# Mutating a minibinder against a heavy metal-binding domain-containing protein

Target sequence: MNIITADTLPNNMRIKEIHGIIETTYPIEISKKGFIRGLVERNKNEHQEAYDNFVNSAKELGNGNTIYGVKISTAIGSFSNGTYLYITYYGTIATTEIIE

Starting binder sequence: GIQVELQITRDEDGRLELEVRIGDDDPPGPTTTVRLPLNSDDFDDPRSIEEIIEFIVKLLRRYKDGPDIDRVTPKIQDFLQNNPIDSPAVIDID

The two are predicted to dock like this:
Amino acid sequence: MNIITADTLPNNMRIKEIHGIIETTYPIEISKKGFIRGLVERNKNEHQEAYDNFVNSAKELGNGNTIYGVKISTAIGSFSNGTYLYITYYGTIATTEIIE
Amino acid sequence: GIQVELQITRDEDGRLELEVRIGDDDPPGPTTTVRLPLNSDDFDDPRSIEEIIEFIVKLLRRYKDGPDIDRVTPKIQDFLQNNPIDSPAVIDID
């Protein structure tokens, strides 16, 4: 799976087919680390979880080899059961080919 | 509980688009939203209703082990066959 943050493809690549747009939002519970206010340690693992959720969800749509135009957004949500950092990935799922 | 939300809308060009949202309706659950074209002037092969259901079921299995496919599938099929523009449907999976 090719992951491209740019809104346009590299010059050696063209779009054969656009399959759809995917957006995934993954919640990260804030302030549960007892001894470590470890934003650094927590951020490393939790960004990976959100990224993996995005890529794996995109793969279930089944027809693309590329996600392009990938964007990341974050938001804080406060609810009765806790406060959460939401990490959202957006992207366009496509089939691309290399131009030689 | 886990829900599948379905909505058919028109995009900026007036083409029909299916929006599928799967996730827990009880915060702070994760969600997945997919927007799929239904009229495929920009695609060579439009997805059939059966292919769309297959995608939804695959995504649903990321949220729930052993979802009741026999109960859910007819509801998704009825929604897609009726094609109600701007009239969302919500299907509880639990």
């Amino acid at each position: 799976m090719n992951i491209i943050t740019a809104d346009t493809l590299p010059n050696n690549m063209r779009i054969k087919e656009i399959h759809g747009i995917i957006e995934t939002t993954y919640p990260i519970e804030i302030s549960k680390k007892g001894f470590i206010r470890g934003l650094v340690e927590r951020n490393k693992n939790e960004h990976q979880e959100a990224y993996d959720n995005f890529v794996n969800s995109a793969k279930e749509l089944g027809n693309g080899n590329t996600i392009y135009g990938v964007k990341i957004s974050t938001a804080i949500g406060s609810f009765s059961n806790g406060t959460y950092l939401y990490i959202t990935y957006y992207g366009t799922i496509a089939t691309t080919e290399i131009i030689e | 509980g886990i829900q599948v939300e379905l909505q058919i809308t028109r995009d900026e060009d007036g083409r029909l688009e299916l929006e599928v949202r799967i996730g827990d309706d009880d915060p702070p659950g994760p969600t997945t939203t997919v927007r799929l074209p239904l009229n495929s002037d920009d695609f060579d092969d439009p997805r059939s209703i059966e292919e769309i259901i297959e995608f939804i079921v695959k995504l649903l299995r990321r949220y729930k082990d052993g979802p009741d496919i026999d109960r859910v599938t007819p509801k998704i099929q009825d929604f897609l066959q009726n094609n109600p523009i701007d009239s969302p449907a919500v299907i509880d999976i639990d």

The target was a heavy metal-binding domain-containing protein from Pseudomonadota, or possibly one domain of it, and the binder had 94 residues. All structures and binding effects described here were computed, and none was measured.

In the starting model, binder strand 3 ran along a target strand, making backbone hydrogen bonds with its I21, E23 and T25. The proline-rich binder loop before strand 3 lay against target Y26, P27, F79 and Y84. Binder helix 2 met a helical stretch of the target from N53 to L61. Each step mutated the current lead, meaning the best design so far, and was compared with it.

## Step 1: P28R

Binder P28, a loop residue resting on target Y84, became arginine. The variant ranked lower. R28 touched target F79 and Y84 and hydrogen-bonded to N81, and the binder P27 backbone gained a bond to target Y86, but binder R47 lost its bond to the target H19 backbone. The added contacts may not have made up for the loss of proline's rigidity.

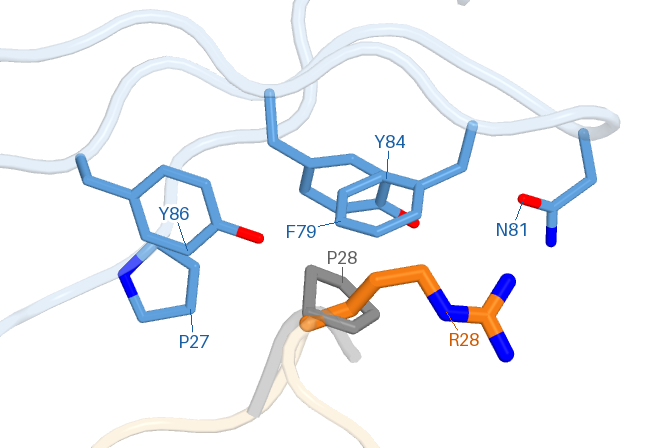
P28R near target F79, N81 and Y84, with the old side chain gray, the new one orange and target residues blue. The close-ups each come from a single predicted structure, whose polar contacts are dashed; some don't hold up in repeat predictions, and the text doesn't count them.

## Step 2: T32V

In binder strand 3, T32 lay against target I22 and T24. Replacing its hydroxyl with a methyl group reduced predicted binding. Valine kept both contacts, while binder P27 left target F79 and binder R47 lost its bond to target H19. The local packing did not explain the result.

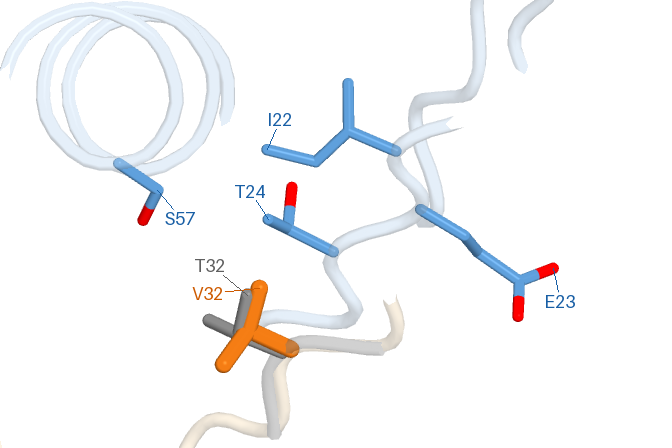
T32V beside target I22 and T24.

## Step 3: R62F

R62 in binder helix 2 hydrogen-bonded to target N53 and S57 and also touched N56 and E60. With phenylalanine there, predicted affinity fell sharply, and the complex could not be modelled reliably. A phenyl ring cannot donate arginine's hydrogen bonds and probably suited this polar patch poorly.

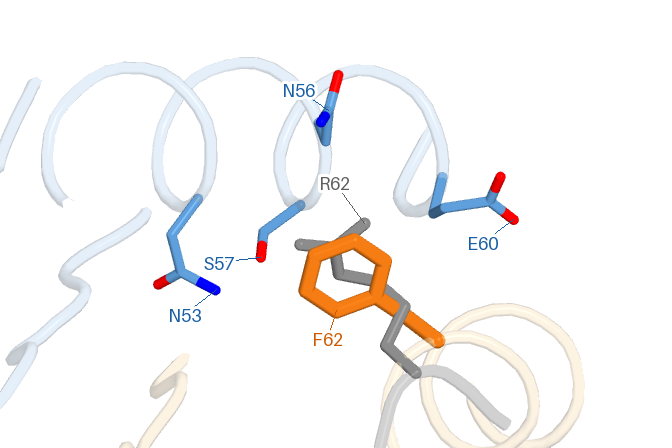
R62F with target N53, N56, S57 and E60.

## Step 4: P28E

Glutamate replaced binder P28, the loop's contact with target Y84. The predicted loss was large, and the binding arrangement became uncertain. A looser loop may have contributed, as may the cost of placing a carboxylate against aromatic rings.

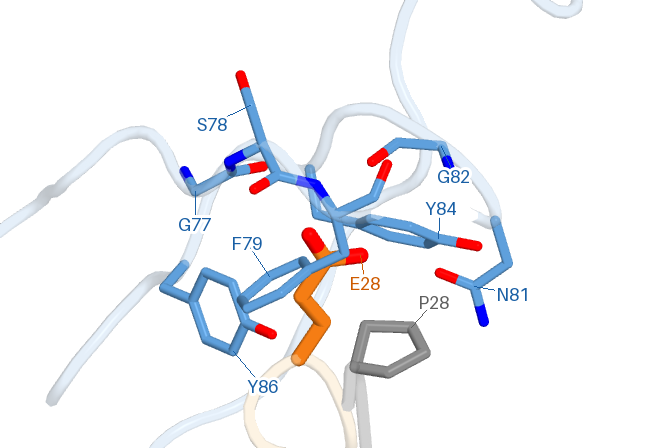
P28E overlaid on the earlier design's pose, near target F79, N81, Y84 and Y86.

## Step 5: P30L, R35I and L36K

Binder loop residue P30, which touched target Y26 and P27, became leucine. In strand 3, isoleucine replaced R35, which met target I21 through packing and a backbone bond, and lysine replaced L36, which grazed target H19, G20 and L61.

The combination was predicted to be deleterious. L30 kept both neighbors and K36 remained marginal, but I35 retained only the backbone bond. Binder P28 gained contacts, while R47 again lost its bond. Poorer packing on target I21 may have mattered, although no mutation was isolated.

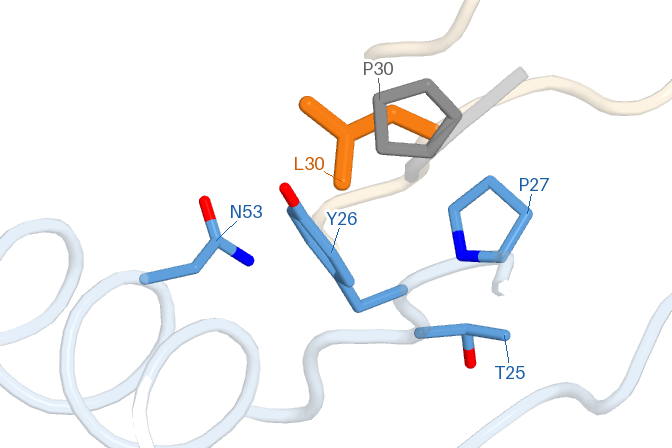
P30L beside target Y26 and P27.

## Step 6: R35N

Binder R35, the strand partner of target I21, was changed to asparagine. This design ranked far lower and gave no dependable model of the complex. Asparagine is short and tends to disfavor strands, so it may have weakened both packing and backbone pairing.

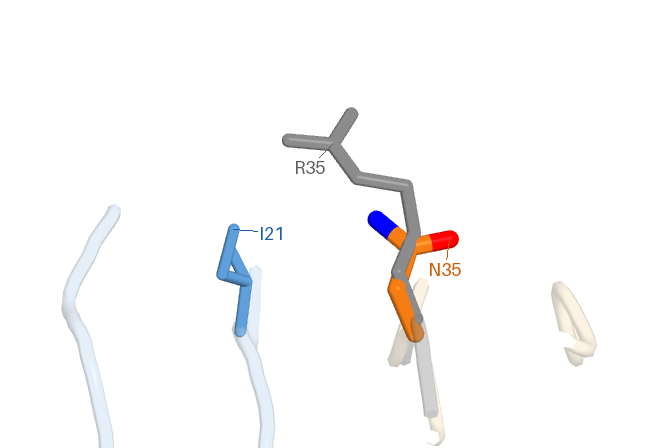
R35N overlaid on the earlier design's pose, beside target I21.

## Step 7: T31S, T32V and D42Q

In binder strand 3, serine replaced T31, whose backbone paired with target T25, and valine replaced T32 against target I22 and T24. D42 in helix 1, which had no persistent target contact, became glutamine.

Predicted binding improved, and this variant became the current lead. The mutated positions kept the same contacts, but binder Y63 gained hydrogen bonds to target N53 and S57. Since T32V alone had ranked lower, the gain presumably required T31S, D42Q or both, perhaps acting together with the valine.

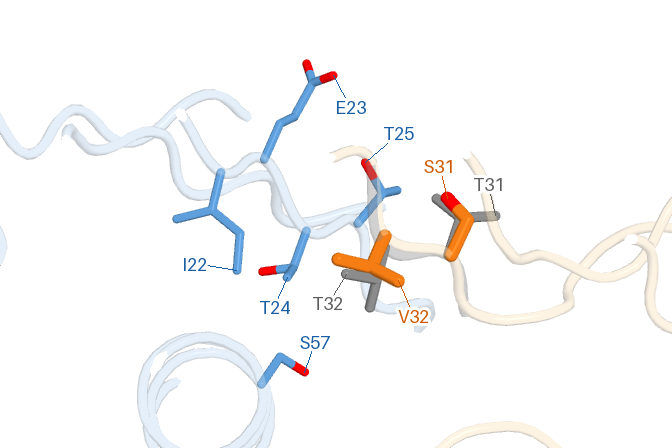
T31S and T32V along target I22, E23, T24 and T25.

## Step 8: V32I, F55L and R62K

Binder V32, against target I22 and T24, became isoleucine. In helix 2, leucine replaced F55, which leaned on target L61, and lysine replaced R62, the hydrogen-bond donor to target N53 and S57.

Predicted affinity fell. I32 and L55 kept their partners, and K62 formed a salt bridge with target E60, but the bonds from binder positions 62 and 63 to target N53 and S57 disappeared. Positive charge alone may not substitute for arginine's branched donor group, though the other mutations could also have contributed.

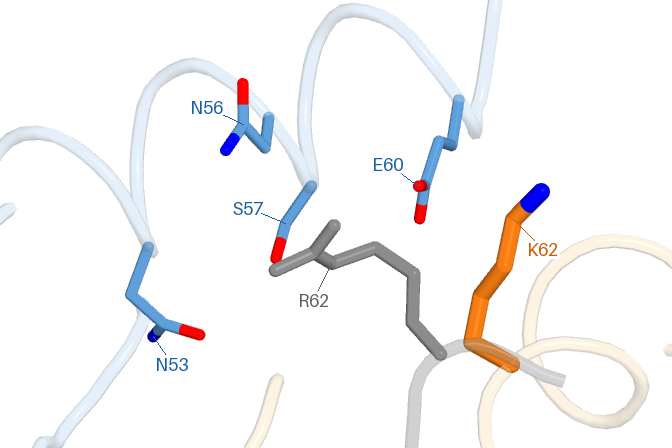
R62K with target N53, N56, S57 and E60.

## Step 9: P30K, V34H and R62F

Lysine replaced binder P30 beside target P27, histidine replaced strand residue V34 against target I22, and phenylalanine replaced R62 at target N53 and S57. Predicted binding was greatly reduced, and the binder could not be placed with confidence. R62F had done this alone and may have sufficed here, leaving the other two effects unknown.

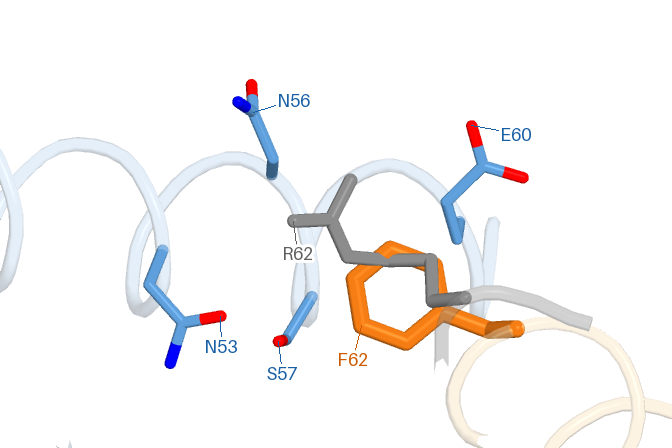
R62F near target N53, N56, S57 and E60.

## Step 10: P28W, P30K and S31Q

In the binder loop, tryptophan replaced P28, which touched target P27 and Y84, and lysine replaced P30, also beside target P27. Binder S31, paired with target T25, became glutamine.

The set was predicted to be neutral and was not kept. W28 touched target N81 and Y84, K30 touched target Y26, and Q31 preserved the backbone pairing. Binder P27 gained a backbone bond to target Y86, while binder R62 lost its bond to target S57. Gains and losses may have cancelled.

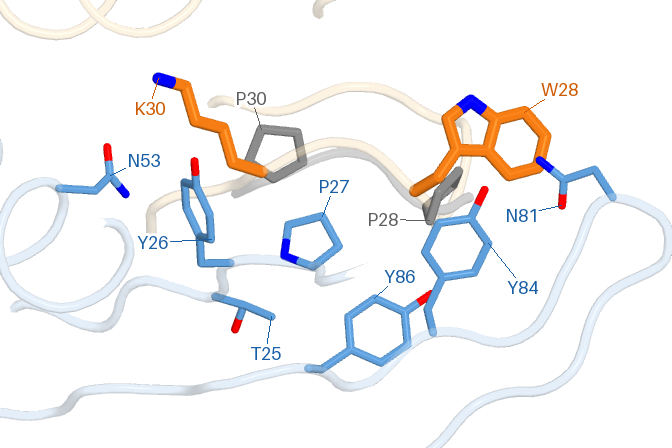
P28W and P30K near target Y26, P27, N81 and Y84.

## Step 11: G29D

Binder loop residue G29, which only brushed target P27, became aspartate. A large predicted loss followed, with no trustworthy bound structure. Glycine can adopt backbone angles that strain other residues, so its role may have been to shape the loop.

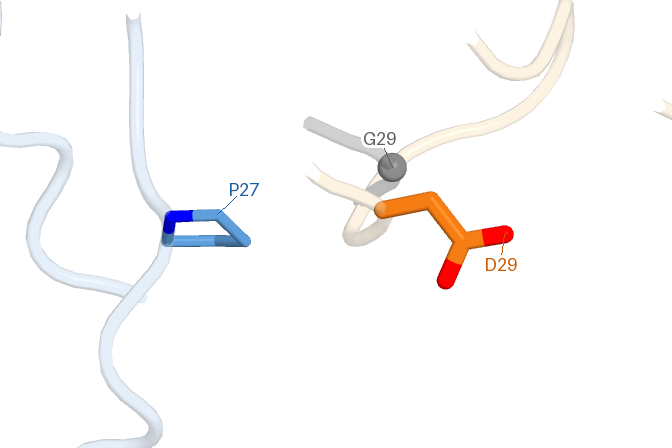
G29D beside target P27.

## Step 12: P27R

Arginine replaced binder P27, the loop residue lying on target F79. The variant ranked far lower, and its position on the target was uncertain. Proline probably offered a compact nonpolar surface and a backbone restraint that a long, charged side chain could not supply.

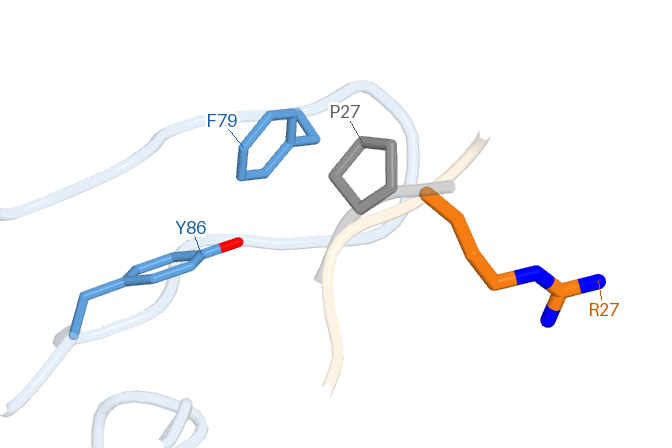
P27R overlaid on the earlier design's pose, near target F79 and Y86.

## Step 13: F55Y

Binder F55, touching target L61 from helix 2, acquired a hydroxyl group by mutation to tyrosine. The mutation was predicted to be deleterious. Y55 still touched target L61 and binder P28 gained aromatic neighbors, but binder Y63 lost its bonds to target N53 and S57. The longer side chain, which made no hydrogen bond to the target, may have shifted the helix without compensation.

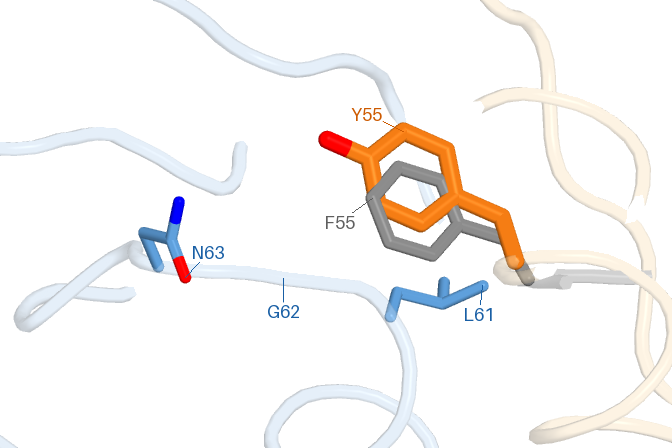
F55Y beside target L61, G62 and N63.

## Step 14: P27L, R35H and R62L

Leucine replaced binder P27 on target F79, histidine replaced R35 at target I21, and another leucine replaced R62 at target N53 and S57. Predicted affinity fell steeply, leaving no reliable contacts to inspect. Single mutations at each position had already ranked far lower, so the loop, strand and helix may all have suffered.

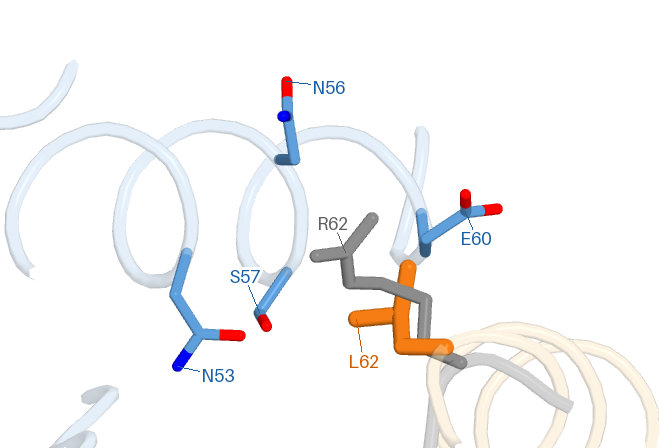
R62L overlaid on the earlier design's pose, with target N53, N56, S57 and E60.

## Step 15: P28L

Binder P28, against target P27 and Y84, became leucine. Predicted binding was strongly reduced. L28 reached target F79 and Y84, while binder P27 lost its contact with F79. Positive, negative and nonpolar single replacements had now all ranked lower, suggesting that proline's geometry mattered, although tryptophan had been tolerated alongside other mutations.

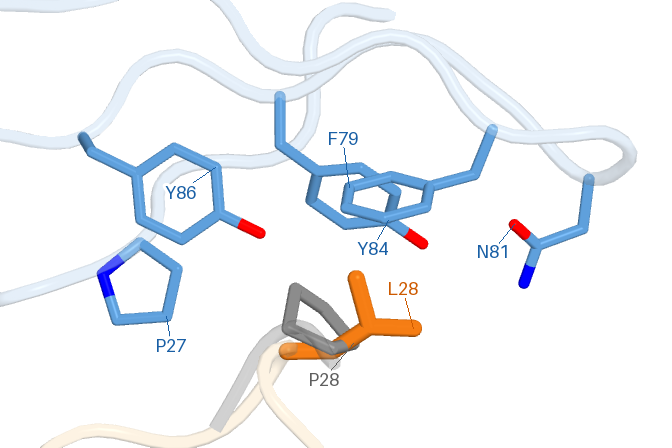
P28L near target P27, F79 and Y84.

## Step 16: F55H

Histidine replaced binder F55, the helix 2 ring resting on target L61. The result was a predicted gain, and the variant became the current lead. H55 hydrogen-bonded to the target L61 backbone and touched target N63.

A smaller, polar ring probably suited the end of the target helix, where backbone groups often lack partners. Binder Y63 lost its bonds here too, so their loss alone was unlikely to explain the F55Y result.

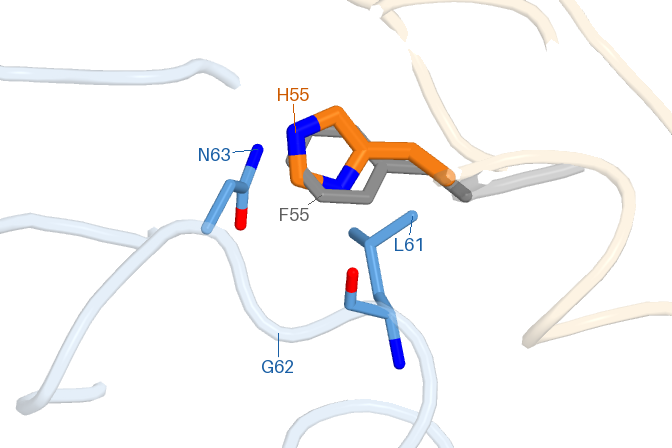
F55H beside target L61, G62 and N63.

## Step 17: V32A, V34Q and L59W

In binder strand 3, alanine replaced V32, on target I22 and T24, and glutamine replaced V34, also on I22. L59 in helix 2, which touched target S57 and L61, became tryptophan.

The design ranked far lower. A32 scarcely reached the target, Q34 met target L61, and W59 lay against target I22 and L61. Binder H55 lost its hydrogen bond. The bulky ring and reduced nonpolar surface of the strand may together have spoiled a close fit.

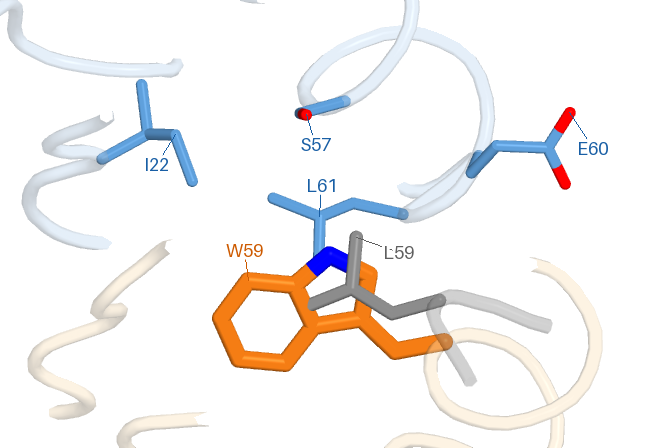
L59W among target I22, S57, E60 and L61.

## Step 18: E51R

Binder E51 in helix 2, which made no lasting target contact, became arginine. Predicted binding was essentially unchanged, and the current lead was retained. R51 also found no steady partner, so the charge reversal probably lay too far from the interface to matter.

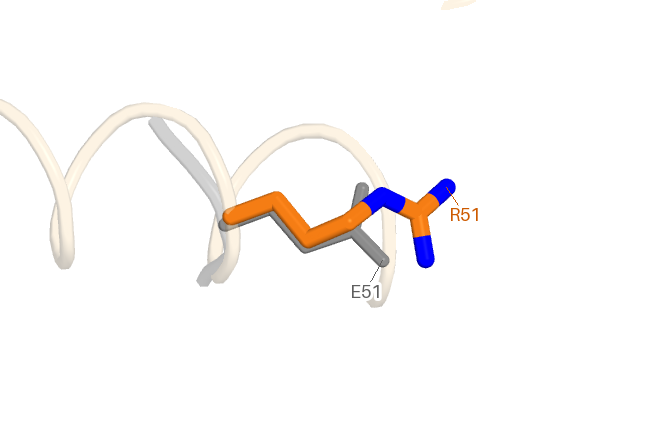
E51R, with no target residue close enough to be drawn.

## Step 19: P30K, R35K and L59M

Lysines replaced binder P30, beside target P27, and binder R35, paired with target I21. Methionine replaced binder L59 against target S57 and L61.

Together they produced a predicted loss. K30 touched target Y26 and P27, but K35 kept only its backbone bond and M59 touched only target L61. Binder P28 traded its packing on target Y84 for a backbone bond to Y86. Thinner packing was a plausible cause, though no single mutation could be blamed.

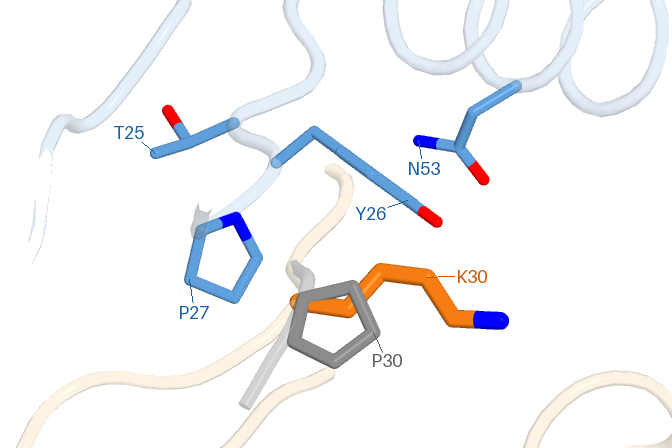
P30K beside target Y26 and P27.

## The final design

The best design came from step 16. It carried T31S, T32V, D42Q and F55H, ranked far higher than the start, and had a confidently predicted interface.

Final binder sequence: GIQVELQITRDEDGRLELEVRIGDDDPPGPSVTVRLPLNSDQFDDPRSIEEIIEHIVKLLRRYKDGPDIDRVTPKIQDFLQNNPIDSPAVIDID

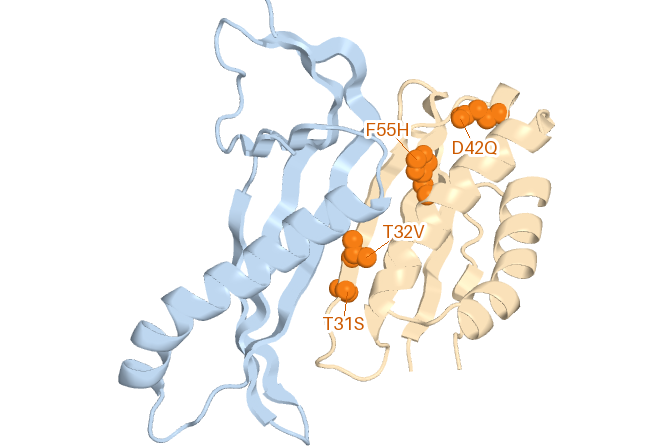
The whole final complex, with the target pale blue, the binder pale orange and side chains that differ from the start as orange spheres.

## What this target wants from a binder

The predictions favored a binder strand pairing through positions 31, 33 and 35 with target T25, E23 and I21. Valines at 32 and 34 covered target I22, although V32 ranked higher only in combination with S31 and Q42. Arginine was preferred at 35, where every variant replacing it ranked lower.

On helix 2, the predictions favored R62 for hydrogen bonding to target N53 and S57, L59 for moderately sized nonpolar packing, and H55 for reaching the target L61 backbone. Against the aromatic patch, they favored keeping binder P27, P28 and G29, while position 30 appeared more tolerant.

The models argued against hydrophobic residues at binder position 62, tyrosine at 55, asparagine at 35, charged residues at 27 to 29 and leucine at 28. They also disfavored combining a bulky residue at 59 with smaller or more polar residues at 32 and 34.